Interviewer: One phenylalanine, on a strand of this DUF317 domain-containing protein, meets two binder helices at once. The target reads: MERIVDLDAAAAEIERRYGEWAGAGLKVGATTWREEAAEWPQSLETERDRVRDPDSVGVSIVGAEGAEAEITLFRGGWADVGFFSERTGWEAVFECPAIRSPAQFGAVLDAVTTRAFGTGSAGSAATPTTRQ

The starting minibinder reads: SHEERKEAIEEMKELFEEVIDIIREGKDEDLDEALEILEEFAEKNHFEQLAKLAFRVIARALEKR

Here is the predicted structure of the unmutated complex.
């Protein structure tokens, strides 16, 4: 798989958001990794040092009443995105956005969590703040 | 490639929507085959995480019948 996106930098975008997601009441799974050379199916790894050459990085987020989002970034420049919640009328949404950078991945994380769970709008309660 | 993945996701979505339609229309005799097609497609294309989400939505639809 072509190496378009730095997956370690993308993981940092996930990790910078853990506090915000937890503060919003979401249950966030550990950041997951998959070894590029591993045969399918493989258990995802949660310890970065167990993966030498990852092809993807992902996160699972669970909200109220079983609402859920699954996001997996592939280093080749796209993400598998799935979510459903009350905000989607309990209809599943499946998407495959193009992602050319870690910052762009961060924007996708924000868009998905806002659409699924309503997060991010709370930032207006204090000041327009920089995200970490 | 990204374009191949987009096409696969659209097909998975179509298969998923067919399962949902079968459940909502009460066509129980068609359900097992539709589920098998979706599951096999998801496995072939390595949609493990999205497939789990899809099946949770399917379970929810069955509970609402």
């Amino acid at each position: 798989m072509e190496r378009i996106v730095d997956l370690d930098a993308a993981a940092a975008e996930i990790e910078r958001r853990y506090g915000e997601w937890a503060g919003a009441g979401l249950k966030v799974g550990a950041t997951t990794w998959r070894e590029e050379a591993a045969e399918w199916p493989q258990s995802l790894e949660t310890e970065r040092d167990r993966v030498r050459d990852p092809d993807s990085v992902g996160v699972s987020i669970v909200g109220a009443e079983g609402a859920e989002a699954e996001i997996t970034l592939f280093r080749g420049g796209w993400a598998d995105v799935g979510f459903f919640s009350e905000r989607t009328g309990w209809e599943a949404v499946f998407e495959c956005p193009a992602i050319r950078s870690p910052a762009q991945f961060g924007a996708v994380l924000d868009a998905v969590t806002t659409r699924a769970f309503g997060t991010g709008s709370a930032g207006s309660a204090a000041t327009p703040t920089t995200r970490q | 490639s990204h374009e191949e993945r987009k096409e696969a996701i659209e097909e998975m979505k179509e298969l998923f929507e067919e399962v949902i339609d079968i459940i909502r229309e009460g066509k129980d005799e068609d359900l097992d085959e539709a589920l098998e097609i979706l599951e096999e497609f998801a496995e072939k294309n390595h949609f493990e995480q999205l497939a789990k989400l899809a099946f949770r939505v399917i379970a929810r639809a069955l509970e609402k019948r």

What surrounds that ring?

Designer: It is the target's Phe94, on a sheet that also carries Phe84 and the acidic Glu68, Glu70 and Asp80. The binder's first and third helices lie across it. Every structure and outcome here is computed, and none is measured.

Interviewer: The swaps are all in the binder. Is L50K with R56F an improvement or a regression?

Designer: A large predicted regression. Lys50 loses leucine's contact with target Val81, while Phe56 trades a salt bridge to target Glu68 for contact with Phe84. Either could be costly.

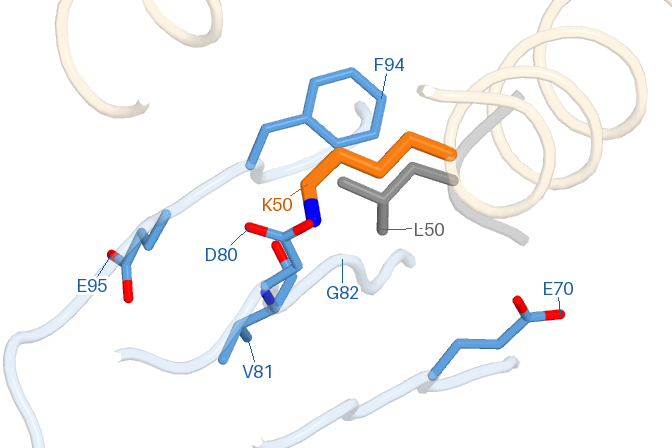
L50K beside target Asp80, Val81 and Phe94, with the old side chain gray, the new one orange and target residues blue. Only one of the repeated predictions is pictured each time, with dashes for its possible hydrogen bonds; some don't hold up in repeat predictions, and the text doesn't count them.

Interviewer: Does F47K with L50R improve binding?

Designer: No, it is predicted to be far worse. Arg50 forms a salt bridge with target Asp80 but leaves Val81, and binder position 47 stays marginal. The bridge may not repay partly burying a charge.

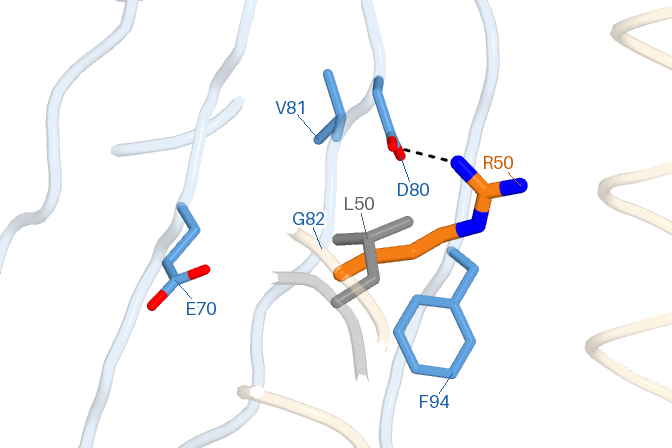
L50R near target Asp80, Val81 and Phe94.

Interviewer: Might L50F with L53N bind more poorly?

Designer: Yes, much poorer binding is expected. Leu53 spans target Glu68, Glu70, Gly82, Phe83, Phe84 and Phe94. Asparagine keeps Phe84 and hydrogen-bonds to the Gly82 backbone. Phe50 also reaches Gly82, but the lost nonpolar cover probably matters more.

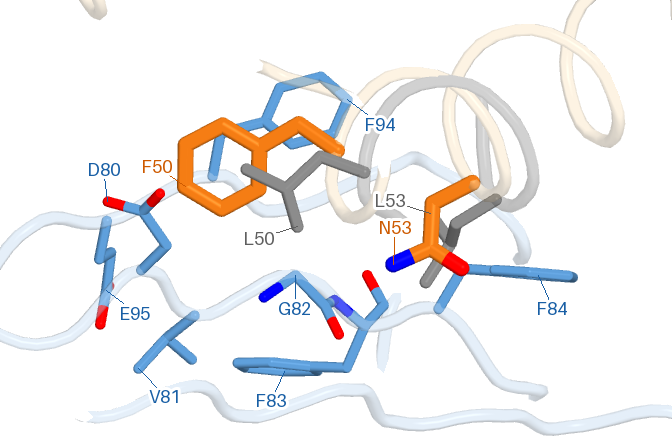
L53N and L50F with target Gly82, Phe84 and Phe94.

Interviewer: Is R5Q with R56K a gain or a loss?

Designer: A predicted loss. Gln5 replaces the salt bridge to target Asp80 with a hydrogen bond, while Lys56 keeps the bridge to Glu68. Their effects cannot be separated.

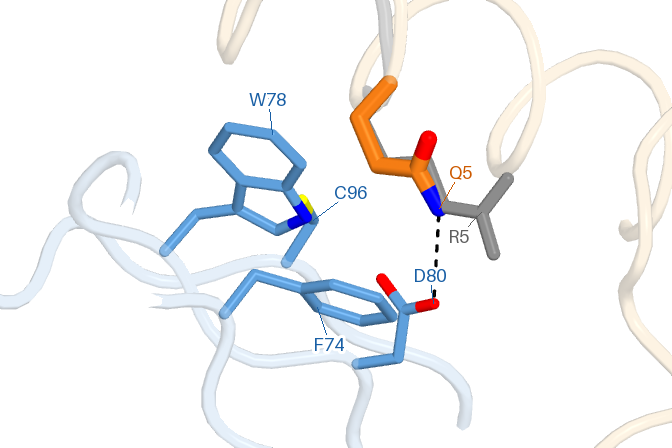
R5Q among target Trp78, Asp80 and Cys96.

Interviewer: Does the F16I and L50K mutant represent an improvement?

Designer: No, a large computed regression. Ile16 holds target Phe94 but loses Ala92. Lys50 hydrogen-bonds to the target's Asp80 backbone, yet again brings a charge beside Phe94.

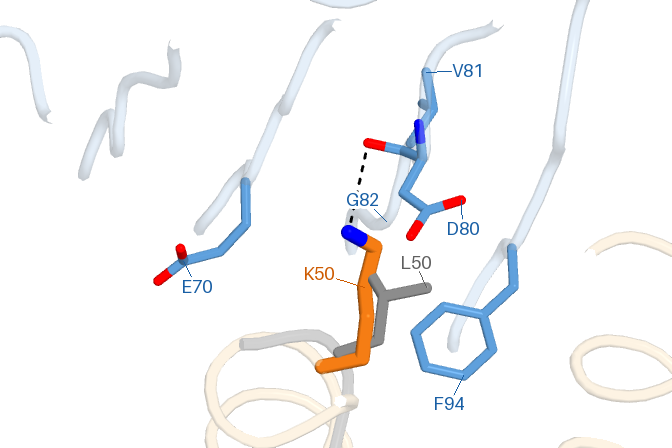
L50K against target Asp80, Gly82 and Phe94.

Interviewer: Could M12E with R60N weaken binding?

Designer: Yes, weaker binding is expected. Glu12 gives up methionine's contact with target Phe94, and the shorter Asn60 meets target Phe84 instead of Trp90. Both long side chains may be useful for covering aromatic rings.

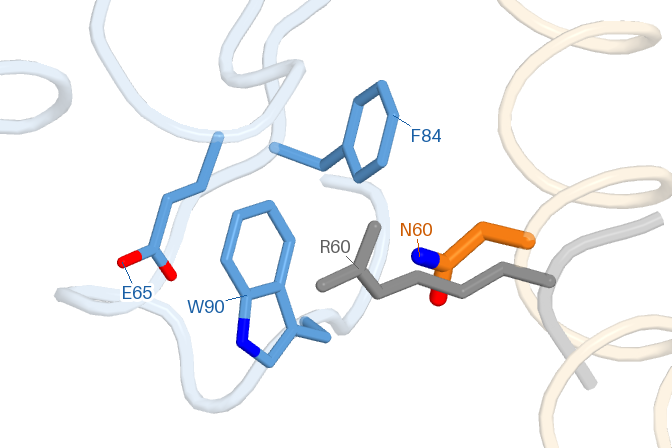
R60N near target Phe84 and Trp90.

Interviewer: Is H2L with E14K better or worse than the running best?

Designer: Worse, as modelled. Leu2 still touches target Trp78 and Ala98 but loses the hydrogen bond to the Cys96 backbone. Binder position 14 makes no lasting contact either way.

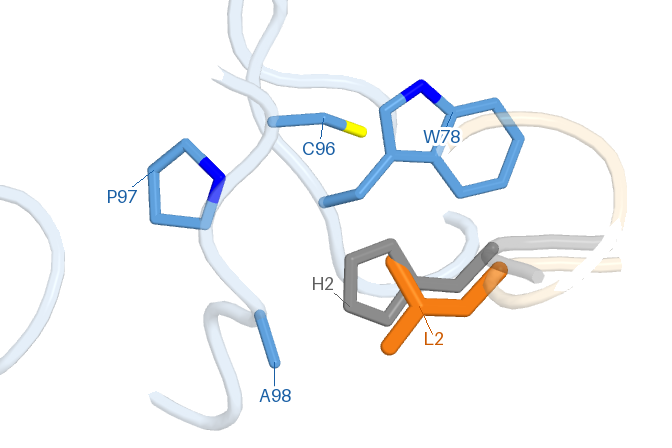
H2L beside target Trp78, Cys96 and Ala98.

Interviewer: Does L50A with R56Y help?

Designer: No, predicted binding falls sharply. The small Ala50 retains only target Phe94, losing Asp80 and Val81. Tyr56 hydrogen-bonds to the target's Gly66 backbone but forfeits the Glu68 salt bridge.

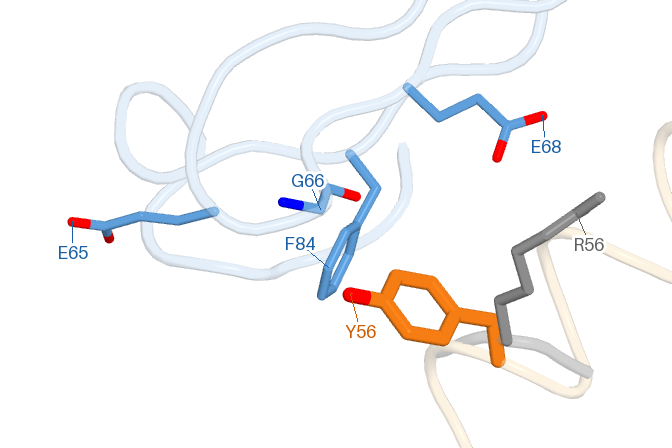
R56Y with target Gly66, Glu68 and Phe84.

Interviewer: Might L50F with L53F bind less well?

Designer: Yes, far less well in the prediction. Phe50 adds target Gly82, and Phe53 exchanges target Glu70 for Ala92. Binder Met12 loses target Phe94, so the two rings may crowd their neighbours.

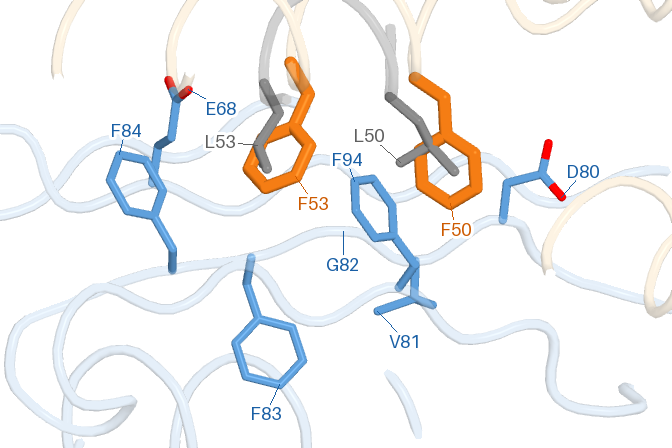
L53F and L50F over target Gly82, Phe84 and Phe94.

Interviewer: Is H46I with V57L an improvement or a regression?

Designer: A large modelled regression. Ile46 only grazes target Trp40, where histidine rests against it. Leu57 keeps target Phe84 and adds Ala92. Such modest changes hardly explain the size of the drop.

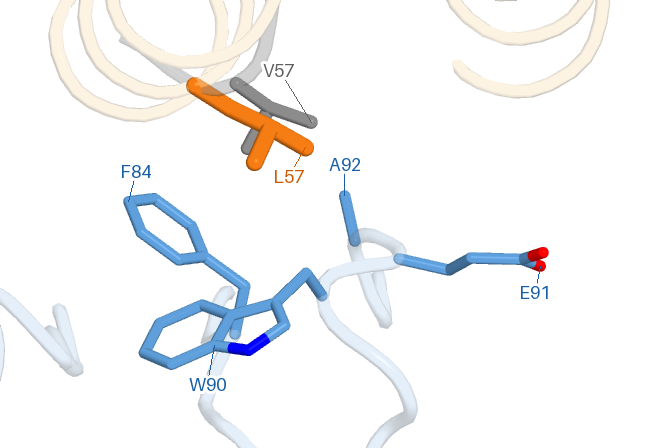
V57L near target Phe84 and Ala92.

Interviewer: Does S1W with L53I bind better?

Designer: No, it is predicted to bind worse. Trp1 settles against target Trp78, and Ile53 keeps all of leucine's partners. However, binder Lys6 and Ile9 lose target Cys96 and Asp80 respectively, suggesting that the first helix shifts.

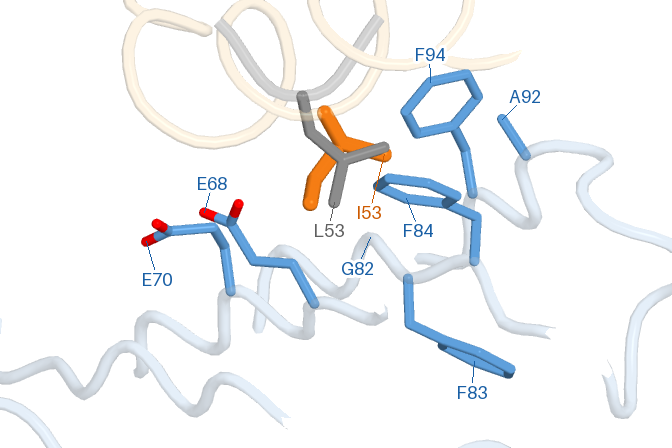
L53I among target Glu68, Glu70, Phe84 and Phe94.

Interviewer: Might H2F with E48Q bind more poorly?

Designer: No, it is expected to bind better, and both swaps enter the running best. Phe2 loses histidine's hydrogen bond but lies against target Trp78, Cys96 and Ala98. Gln48 rests on target Trp40, whereas glutamate only brushes Gln42. An aromatic ring may suit the first patch, and shedding a negative charge may suit this acidic target, but neither swap is isolated.

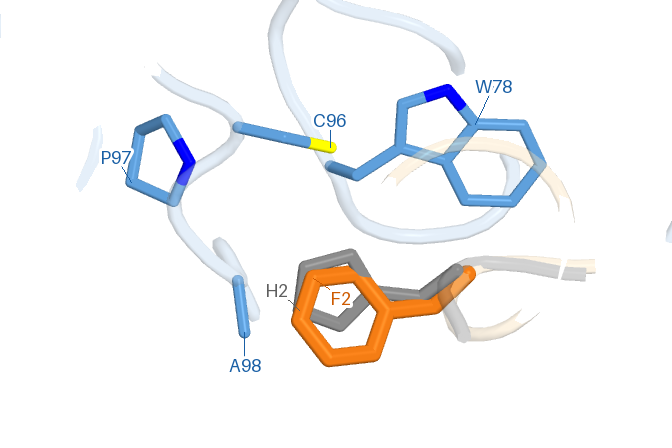
H2F beside target Trp78, Cys96 and Ala98.

Interviewer: Against that running best, is F16L with F47H a gain or a loss?

Designer: A large predicted loss. His47 gains a hydrogen bond to target Asp80, but Leu16 loses target Ala92, as isoleucine does. The reach of the ring at binder position 16 may matter.

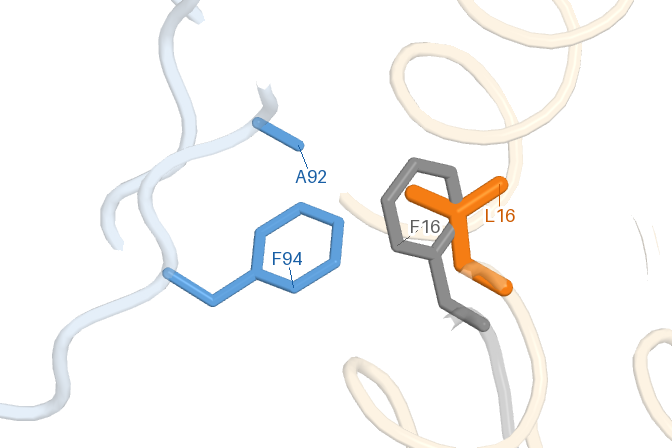
F16L with target Ala92 and Phe94.

Interviewer: Does R5N with Q49G represent an improvement?

Designer: No, computed binding is neither better nor worse, so neither swap stays. Asn5 hydrogen-bonds to target Asp80 in place of the salt bridge, and Gly49 loses target Leu44 and a hydrogen bond to Glu70. New contacts, including a bridge from binder Lys52 to target Glu68, may compensate.

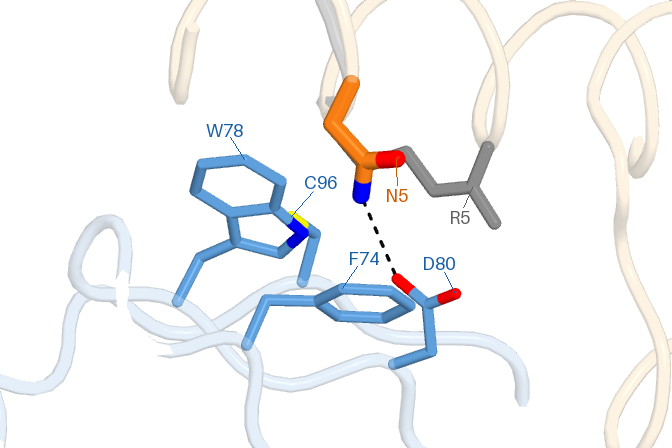
R5N near target Trp78 and Asp80.

Interviewer: Could K13L with Q49H weaken binding?

Designer: No, stronger binding is predicted, and this mutant becomes the running best. Leu13 covers target Phe94 as lysine does, without the charge. His49 keeps glutamine's contacts with target Leu44 and Glu70, adds Gly58 and Val59, and hydrogen-bonds to Thr32. A polar ring plausibly fits that mixed surface, though either swap could be responsible.

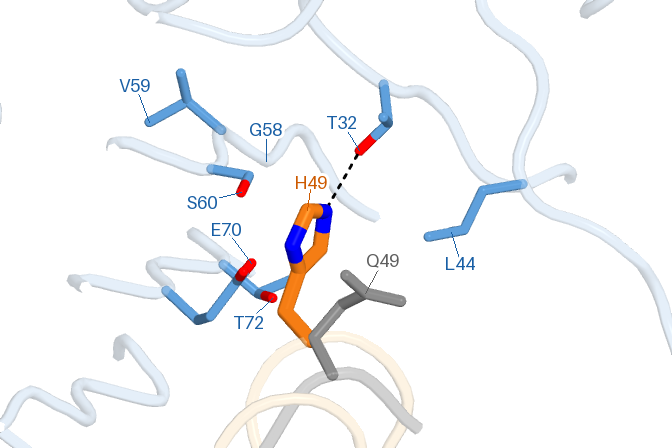
Q49H among target Thr32, Leu44, Gly58, Val59 and Glu70.

Interviewer: Is R5Q with L53F an improvement or a regression?

Designer: A large predicted regression. Gln5 loses target Phe74 and reduces the Asp80 salt bridge to a hydrogen bond. Phe53 again trades target Glu70 for Ala92, and binder Met12 again leaves target Phe94, consistent with crowding.

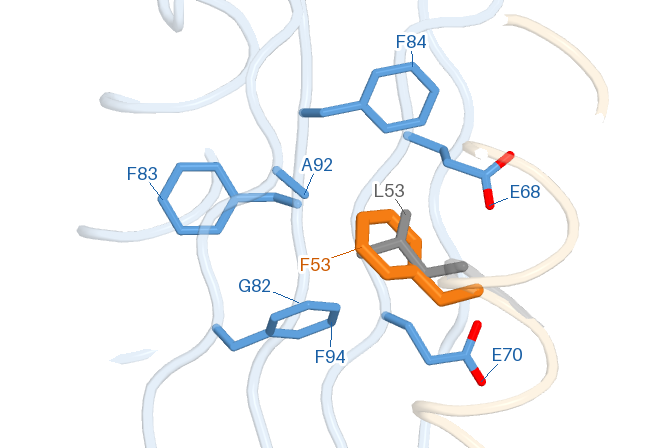
L53F with target Glu70, Ala92 and Phe94.

Interviewer: Does R24H with L50I improve binding?

Designer: No, modelled binding is on par, and the running best stands. His24 loses the salt bridge to target Glu91, while Ile50 keeps target Phe94 and adds Gly82. Matching leucine's size and nonpolar character may make isoleucine tolerable.

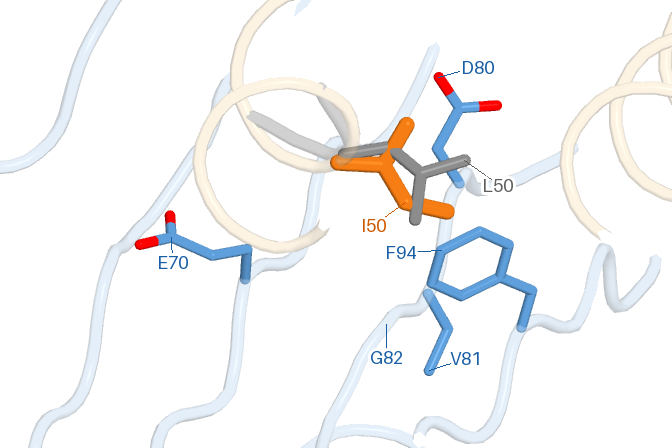
L50I beside target Gly82 and Phe94.

Interviewer: Which design is best overall?

Designer: The one carrying H2F, K13L, E48Q and Q49H. It is predicted to bind better than the start, with a confidently modelled interface. It reads: SFEERKEAIEEMLELFEEVIDIIREGKDEDLDEALEILEEFAEKNHFQHLAKLAFRVIARALEKR

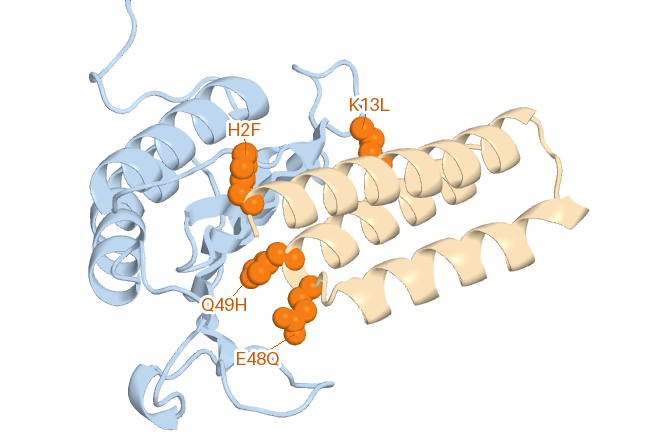
The final complex, with the target pale blue, the binder pale orange and the side chains that differ from the start as orange spheres.

Interviewer: What does this target want from a binder?

Designer: The predictions favor a nonpolar core around target Phe94, built from binder Ile9, Met12, Leu13, Phe16, Leu53 and either leucine or isoleucine at 50. Around it, they favor an aromatic Phe2 by target Trp78, a neutral Gln48 by target Trp40, and a hydrogen-bonding His49 between target Thr32 and Glu70. Binder Arg5, Lys52 and Arg56 pair with the target's acids, although the bridge from Arg5, like that from Arg24, appears dispensable in some settings.

They disfavor charge, an aromatic ring or alanine at binder position 50, a polar or bulky residue at 53, and a smaller one at 16. Because the swaps come in pairs, each of these preferences is an inference.